# Mutating a minibinder against a PadR-domain protein

The target was the transcription regulator PadR N-terminal domain-containing protein.

Target sequence: MNNNYQKETQTKLTKGLLDMIVLEYLDEESMHGYQIISKIRKGFGVCLGPSTIYPLLGLLEKKGYVASAWNMSTVKPRKMYKLTNEGKNVLNFTENSLKLIVKNMKTDDNIRIQAAPLVYSKSTLQRENPILTVR

Starting binder: SKREVVKEAVKILAEEYKDMVENQGLTEEQMEEEQNVHFVAIIKILREMGLPSEEQIEEMLDLFLENFQ

Modelled complex:
Amino acid sequence: MNNNYQKETQTKLTKGLLDMIVLEYLDEESMHGYQIISKIRKGFGVCLGPSTIYPLLGLLEKKGYVASAWNMSTVKPRKMYKLTNEGKNVLNFTENSLKLIVKNMKTDDNIRIQAAPLVYSKSTLQRENPILTVR
Amino acid sequence: SKREVVKEAVKILAEEYKDMVENQGLTEEQMEEEQNVHFVAIIKILREMGLPSEEQIEEMLDLFLENFQ
Repeated sequence: MNNNYQKETQTKLTKGLLDMIVLEYLDEESMHGYQIISKIRKGFGVCLGPSTIYPLLGLLEKKGYVASAWNMSTVKPRKMYKLTNEGKNVLNFTENSLKLIVKNMKTDDNIRIQAAPLVYSKSTLQRENPILTVR
Repeated sequence: SKREVVKEAVKILAEEYKDMVENQGLTEEQMEEEQNVHFVAIIKILREMGLPSEEQIEEMLDLFLENFQ
């Protein structure tokens, strides 16, 4: 019973933060799509498929946060993704914004659930995150 | 045209791959291996129609990945 709620919450949070998680992994090294899928499962216990990851990577590339190139030099063609400079800037801003949200939730113990969804979803990223306003 | 025939084959292969990975509980390694089987099939189709450039191969593999949306 309690583990079912915790797993559902972790899945929701992981999927809601998926852009940031992918950018974070690509900050560490260039990867192809299935490397990213595997790392998310190992790190968060969330099983994603290509129908989630490839549309996401395509959108991040369209926004200019990742770049891709085919590696045809092996017997297994692989589309490699890497973080761009703009993607690095967005990652840093998003991580700092998330840290501030969490800090403010702990300061306001009795109303933290009520405040966090409204602040995170509506105003915090739009006011200070150039991704939402520029792209 | 030959290019449009290849595009239709790629879309069919992408749907078959999508159905396979969504319905069979594959590991990430198994999903990657099946994807590679489909990439090789696309390359074979292109080679049967002529000597494809690397750009032509990349275009069709991109079309495969784009059909997951």

All structures and binding changes described here were predicted by computation, not observed in experiments.

## Step 1: Y17I

Y17I was predicted to impair binding severely. Tyr17, in the binder's first helix, had formed a hydrogen bond with the target's Tyr34, and the variant could not be placed reliably on the target. Isoleucine has no hydroxyl, so the loss of that bond was a plausible cause.

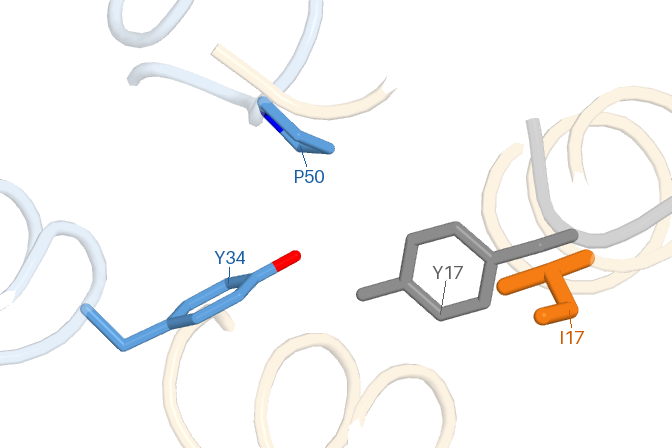
Y17I laid onto the earlier pose, with the old side chain in gray, the new one in orange, and target Tyr34 and Pro50 in blue. These views use one predicted model apiece and draw its polar contacts as dashes; only those that persist from model to model count as bonds in the text.

## Step 2: E28L

With E28L, the design was expected to be a much weaker binder. Glu28, in the binder's second helix, had rested against the target's Ile37, Ser38 and Arg41, forming a salt bridge with the arginine. Leucine gave no dependable binding mode, which suggested that a hydrophobic side chain suited this partly polar patch poorly.

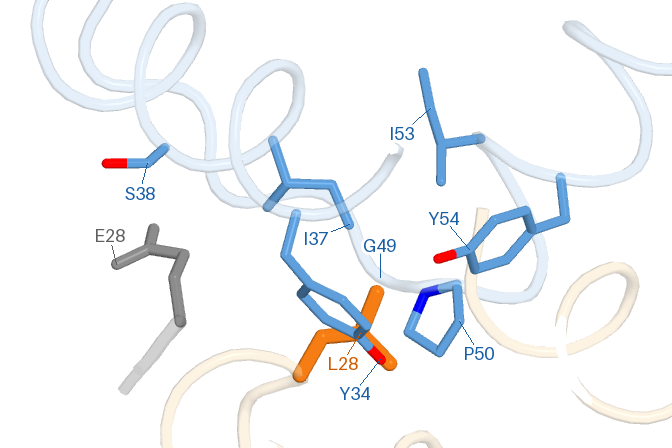
E28L superimposed on the earlier pose, with target residues including Tyr34, Ile37 and Ser38.

## Step 3: V21W

The mutation V21W was predicted to impair binding greatly. The small Val21 of the binder's first helix had touched the target's Pro50, whereas the tryptophan variant had no convincing position on the target. The indole may have been too bulky for the space.

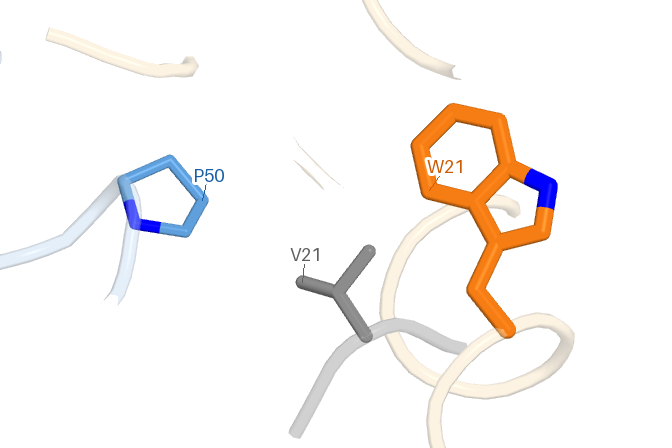
V21W overlaid on the earlier pose, beside target Pro50.

## Step 4: F39K

A far weaker binder was expected from F39K. In the binder's second helix, Phe39 had lain against the target's Trp70 and Pro77. With lysine the arrangement of the complex became uncertain, probably because a flexible, charged chain was a poor partner for those largely nonpolar rings.

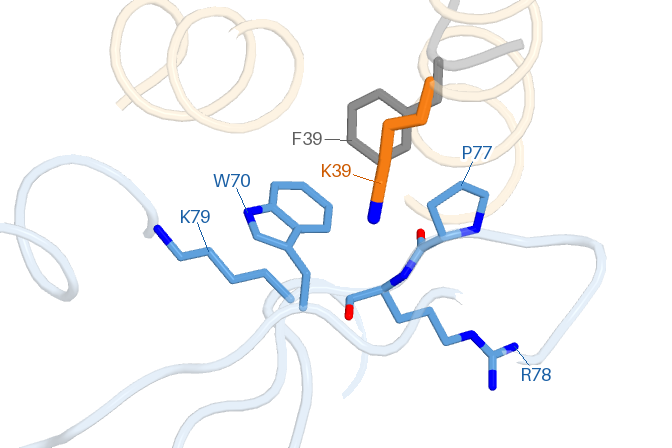
F39K laid onto the earlier pose, near target Trp70, Pro77, Arg78 and Lys79.

## Step 5: M31E

M31E was predicted to impair binding. Glutamate kept the contact that Met31, in the binder's second helix, had made with the target's Tyr34, but binder Glu28 lost touch with target Ile37. Another negative charge close to the binder's Glu28 and Glu32 may have unsettled this acidic stretch.

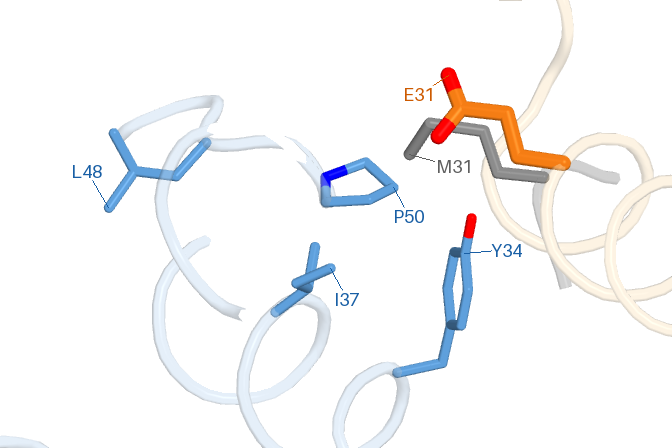
M31E among target Tyr34, Ile37, Leu48 and Pro50.

## Step 6: M31Q

The M31Q variant was expected to be a much weaker binder. Glutamine also stayed against the target's Tyr34, but binder Glu28 lost its contacts with target Ile37 and Arg41, including the salt bridge. Since glutamine is neutral, disturbed local geometry seemed a better explanation than charge alone for both mutations in this sequence.

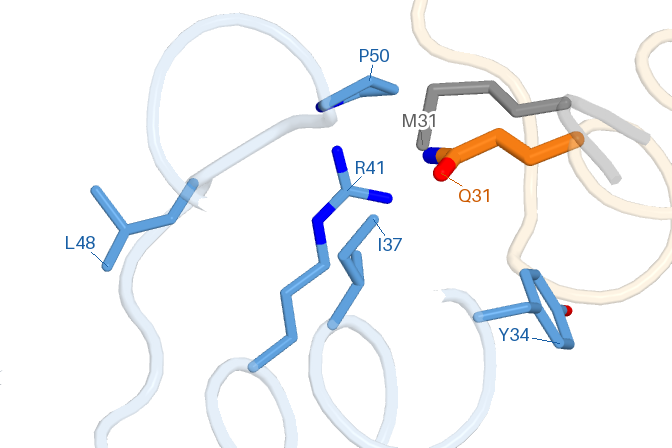
M31Q with target Tyr34, Ile37, Arg41, Leu48 and Pro50.

## Step 7: D62F

D62F was predicted to impair binding sharply. Asp62, in the binder's third helix, had packed against and hydrogen-bonded to the target's Trp70 while forming a salt bridge with its Lys79. Phenylalanine could supply neither polar interaction, a likely reason that no reliable complex emerged.

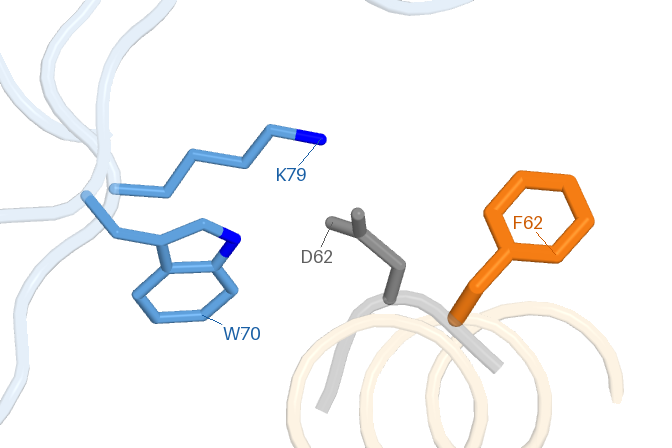
D62F beside target Trp70 and Lys79.

## Step 8: F68E

F68E was expected to yield a far weaker binder. Near the end of the binder's third helix, Phe68 had leaned on the target's Pro50 and Tyr54. Glutamate left the binder's placement in doubt, presumably because a carboxylate is costly to strip of water and offers those rings little nonpolar surface.

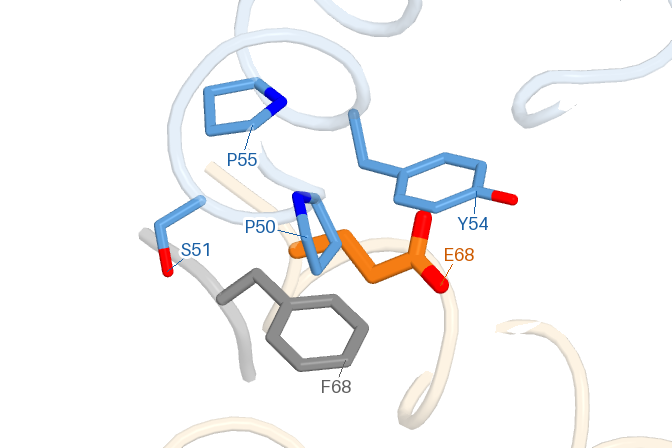
F68E superimposed on the earlier pose, with target Pro50, Ser51, Tyr54 and Pro55.

## Step 9: D62I

The mutation D62I was predicted to impair binding heavily, and it gave no trustworthy model of the complex. Although smaller than phenylalanine, isoleucine was equally unable to make polar bonds with the target's Trp70 and Lys79. This pointed to lost chemistry more than excess bulk.

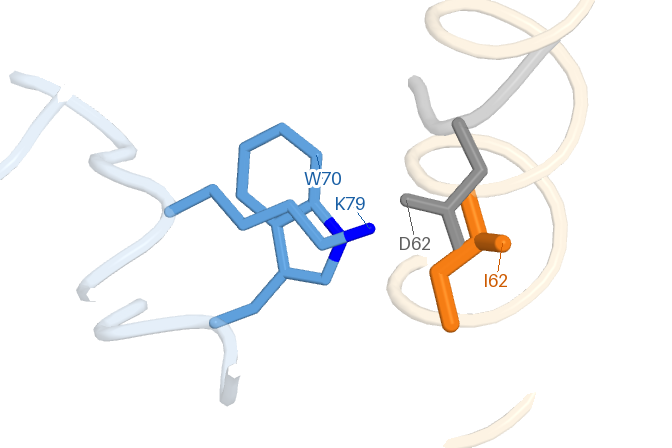
D62I overlaid on the earlier pose, next to target Trp70 and Lys79.

## Step 10: E28D

E28D was predicted to leave binding about the same. The shorter aspartate still touched the target's Arg41 and kept the salt bridge, but no longer reached its Ile37 or Ser38. Those contacts therefore appeared dispensable here. The mutation was not kept, and the starting sequence remained the best design so far.

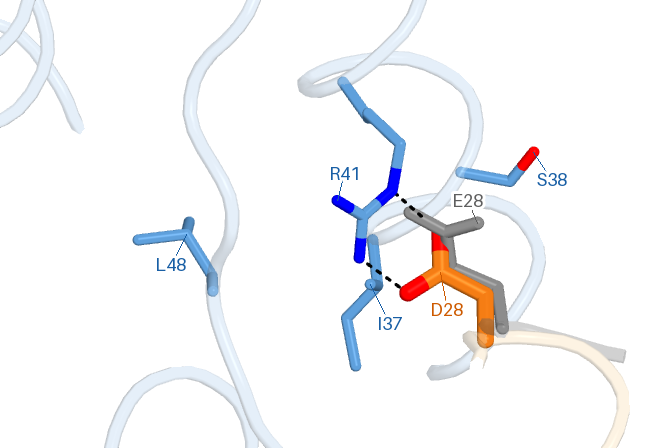
E28D with target Ile37, Ser38, Arg41 and Leu48.

## Step 11: L61W

With L61W, a much weaker binder was expected. Leu61, in the binder's third helix, had nestled among the target's Trp70, Met72 and Pro77. The variant had no well-defined binding mode, perhaps because tryptophan overfilled a site that accommodated leucine.

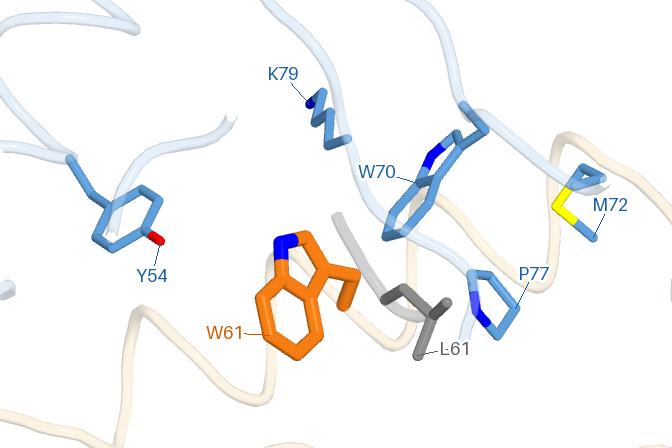
L61W with target residues including Trp70, Met72 and Pro77.

## Step 12: E32D

E32D was predicted to improve binding, and the variant became the best design so far. Like glutamate before it, Asp32 in the binder's second helix touched the target's Tyr34 and formed a salt bridge with its Arg78. These unchanged contacts did not explain the gain, although a shorter chain may give up less freedom on pairing. The mutation was carried forward.

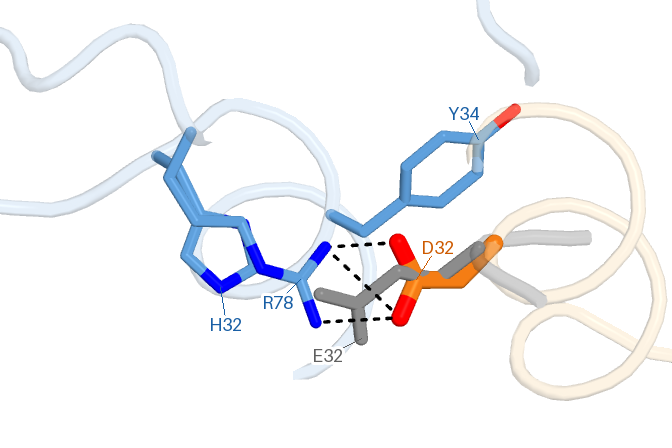
E32D beside target His32, Tyr34 and Arg78.

## Step 13: N36S

Added to the E32D design, N36S made little difference to predicted binding and was not retained. Serine preserved the contact of Asn36, in the binder's second helix, with the target's Lys76. Elsewhere, binder Leu61 parted from target Pro77 and binder Phe68 from target Pro55, apparently at little cost.

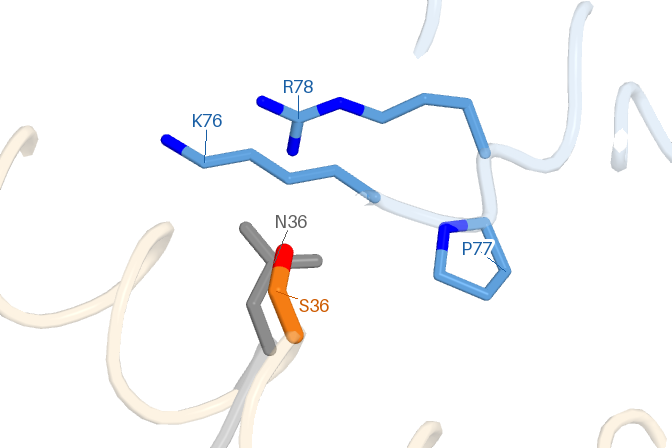
N36S near target Lys76, Pro77 and Arg78.

## Step 14: Q35Y

Q35Y was predicted to impair binding severely. Gln35, in the binder's second helix, had touched the target's Tyr34 and Tyr54 and hydrogen-bonded to the latter. Tyrosine kept both interactions with Tyr54 but lost Tyr34, while binder Phe68 drew away from target Ser51 and Pro55. The rigid ring may have shifted the surrounding fit.

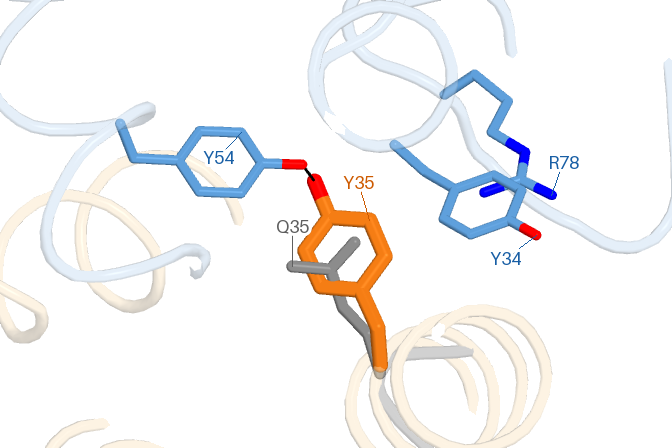
Q35Y with target Tyr34, Tyr54 and Arg78.

## Step 15: E28N

The E28N variant was expected to bind about as well as the best design so far, and was not adopted. In the E32D design, binder Glu28 had touched the target's Ile37, Ser38 and Arg41, with a hydrogen bond to the serine and a salt bridge to the arginine. Asparagine only grazed this patch, while binder Met31 gained a contact with target Pro50. Taken with E28L and E28D, this suggested that polarity mattered more here than charge.

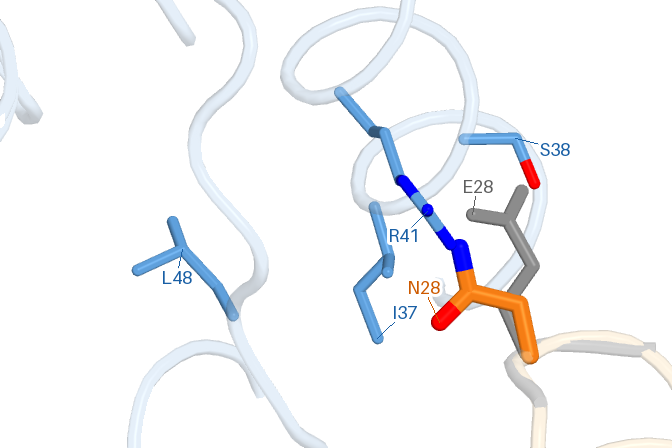
E28N near target Ile37, Ser38, Arg41 and Leu48.

## Step 16: D62W

D62W was expected to give a far weaker binder, and its position on the target was unresolved. Like phenylalanine and isoleucine, tryptophan removed the carboxylate that had engaged the target's Trp70 and Lys79, strengthening the case for a small acidic residue.

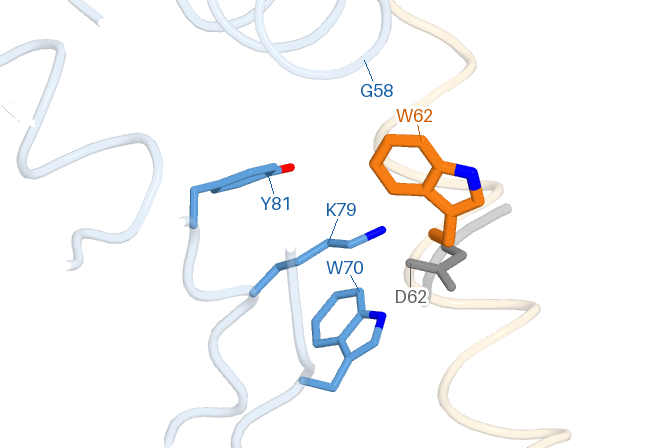
D62W among target Gly58, Trp70, Lys79 and Tyr81.

## Step 17: L61V

L61V was predicted to impair binding greatly, leaving no credible bound arrangement. Valine was probably too short to span the target's Trp70, Met72 and Pro77 as leucine had. Together with L61W, this implied a narrow tolerance for size and shape.

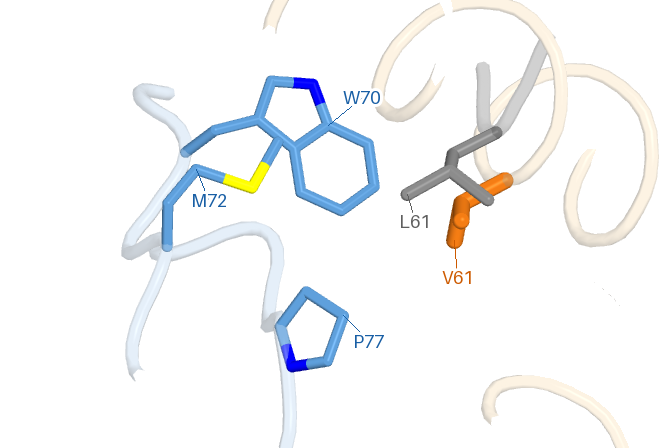
L61V beside target Trp70, Met72 and Pro77.

## Step 18: M31Q

Made this time alongside E32D, M31Q was predicted to improve binding and was kept. Binder Gln31 retained methionine's packing against the target's Tyr34 and added a hydrogen bond to it, although binder Leu61 lost contact with target Pro77 and binder Phe68 with target Pro55.

In step 6, the same mutation had made no such bond and had cost binder Glu28 its salt bridge, which now survived. The two variants differed only at position 32, so the shorter neighbour may have let the amide settle into a more favourable orientation.

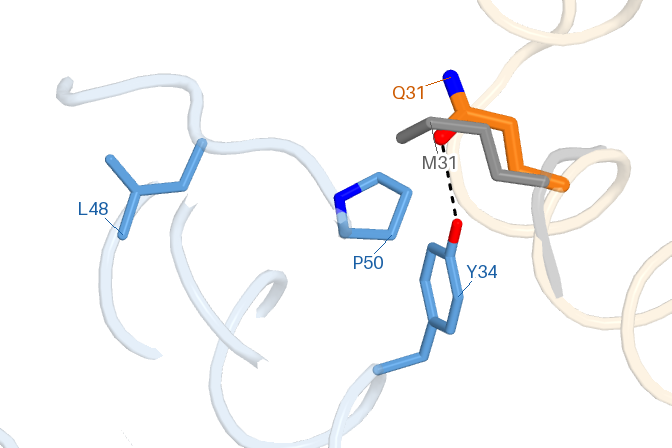
M31Q with target Tyr34, Leu48 and Pro50.

## The final design and what the target wanted

The best design overall combined E32D and M31Q: SKREVVKEAVKILAEEYKDMVENQGLTEEQQDEEQNVHFVAIIKILREMGLPSEEQIEEMLDLFLENFQ

It was expected to be a much stronger binder than the starting design, and its interface was modelled with confidence.

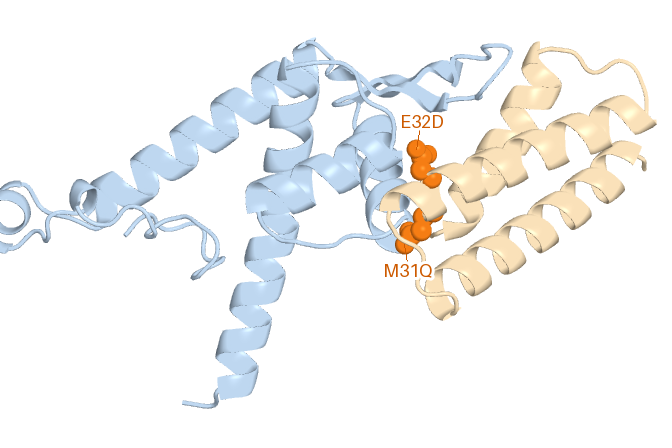
The final complex, with the target in pale blue, the binder in pale orange, and the M31Q and E32D side chains as orange spheres.

The predictions favoured polar partners around the target's Tyr34. The binder's Tyr17 and Gln31 hydrogen-bonded to it, Gln35 linked it to target Tyr54, and Asp32 touched it while pairing with target Arg78. Glutamine at binder position 31 was favoured with aspartate at 32, but not with glutamate. On the target's strands, the preferred partner for Trp70 and Lys79 was the small, acidic binder Asp62.

Nonpolar contacts appeared to need a close fit: a small Val21 and an aromatic Phe68 from the binder against target Pro50, and an aromatic Phe39 and a medium-sized Leu61 against target Trp70. Binder positions 28 and 36 were more forgiving, each accepting smaller polar residues.

The predictions disfavoured hydrophobic residues at binder positions 28 and 62, charges in place of the rings at 39 and 68, bulky aromatics at 21 and 35, isoleucine at 17, and both the larger and the smaller replacement at 61.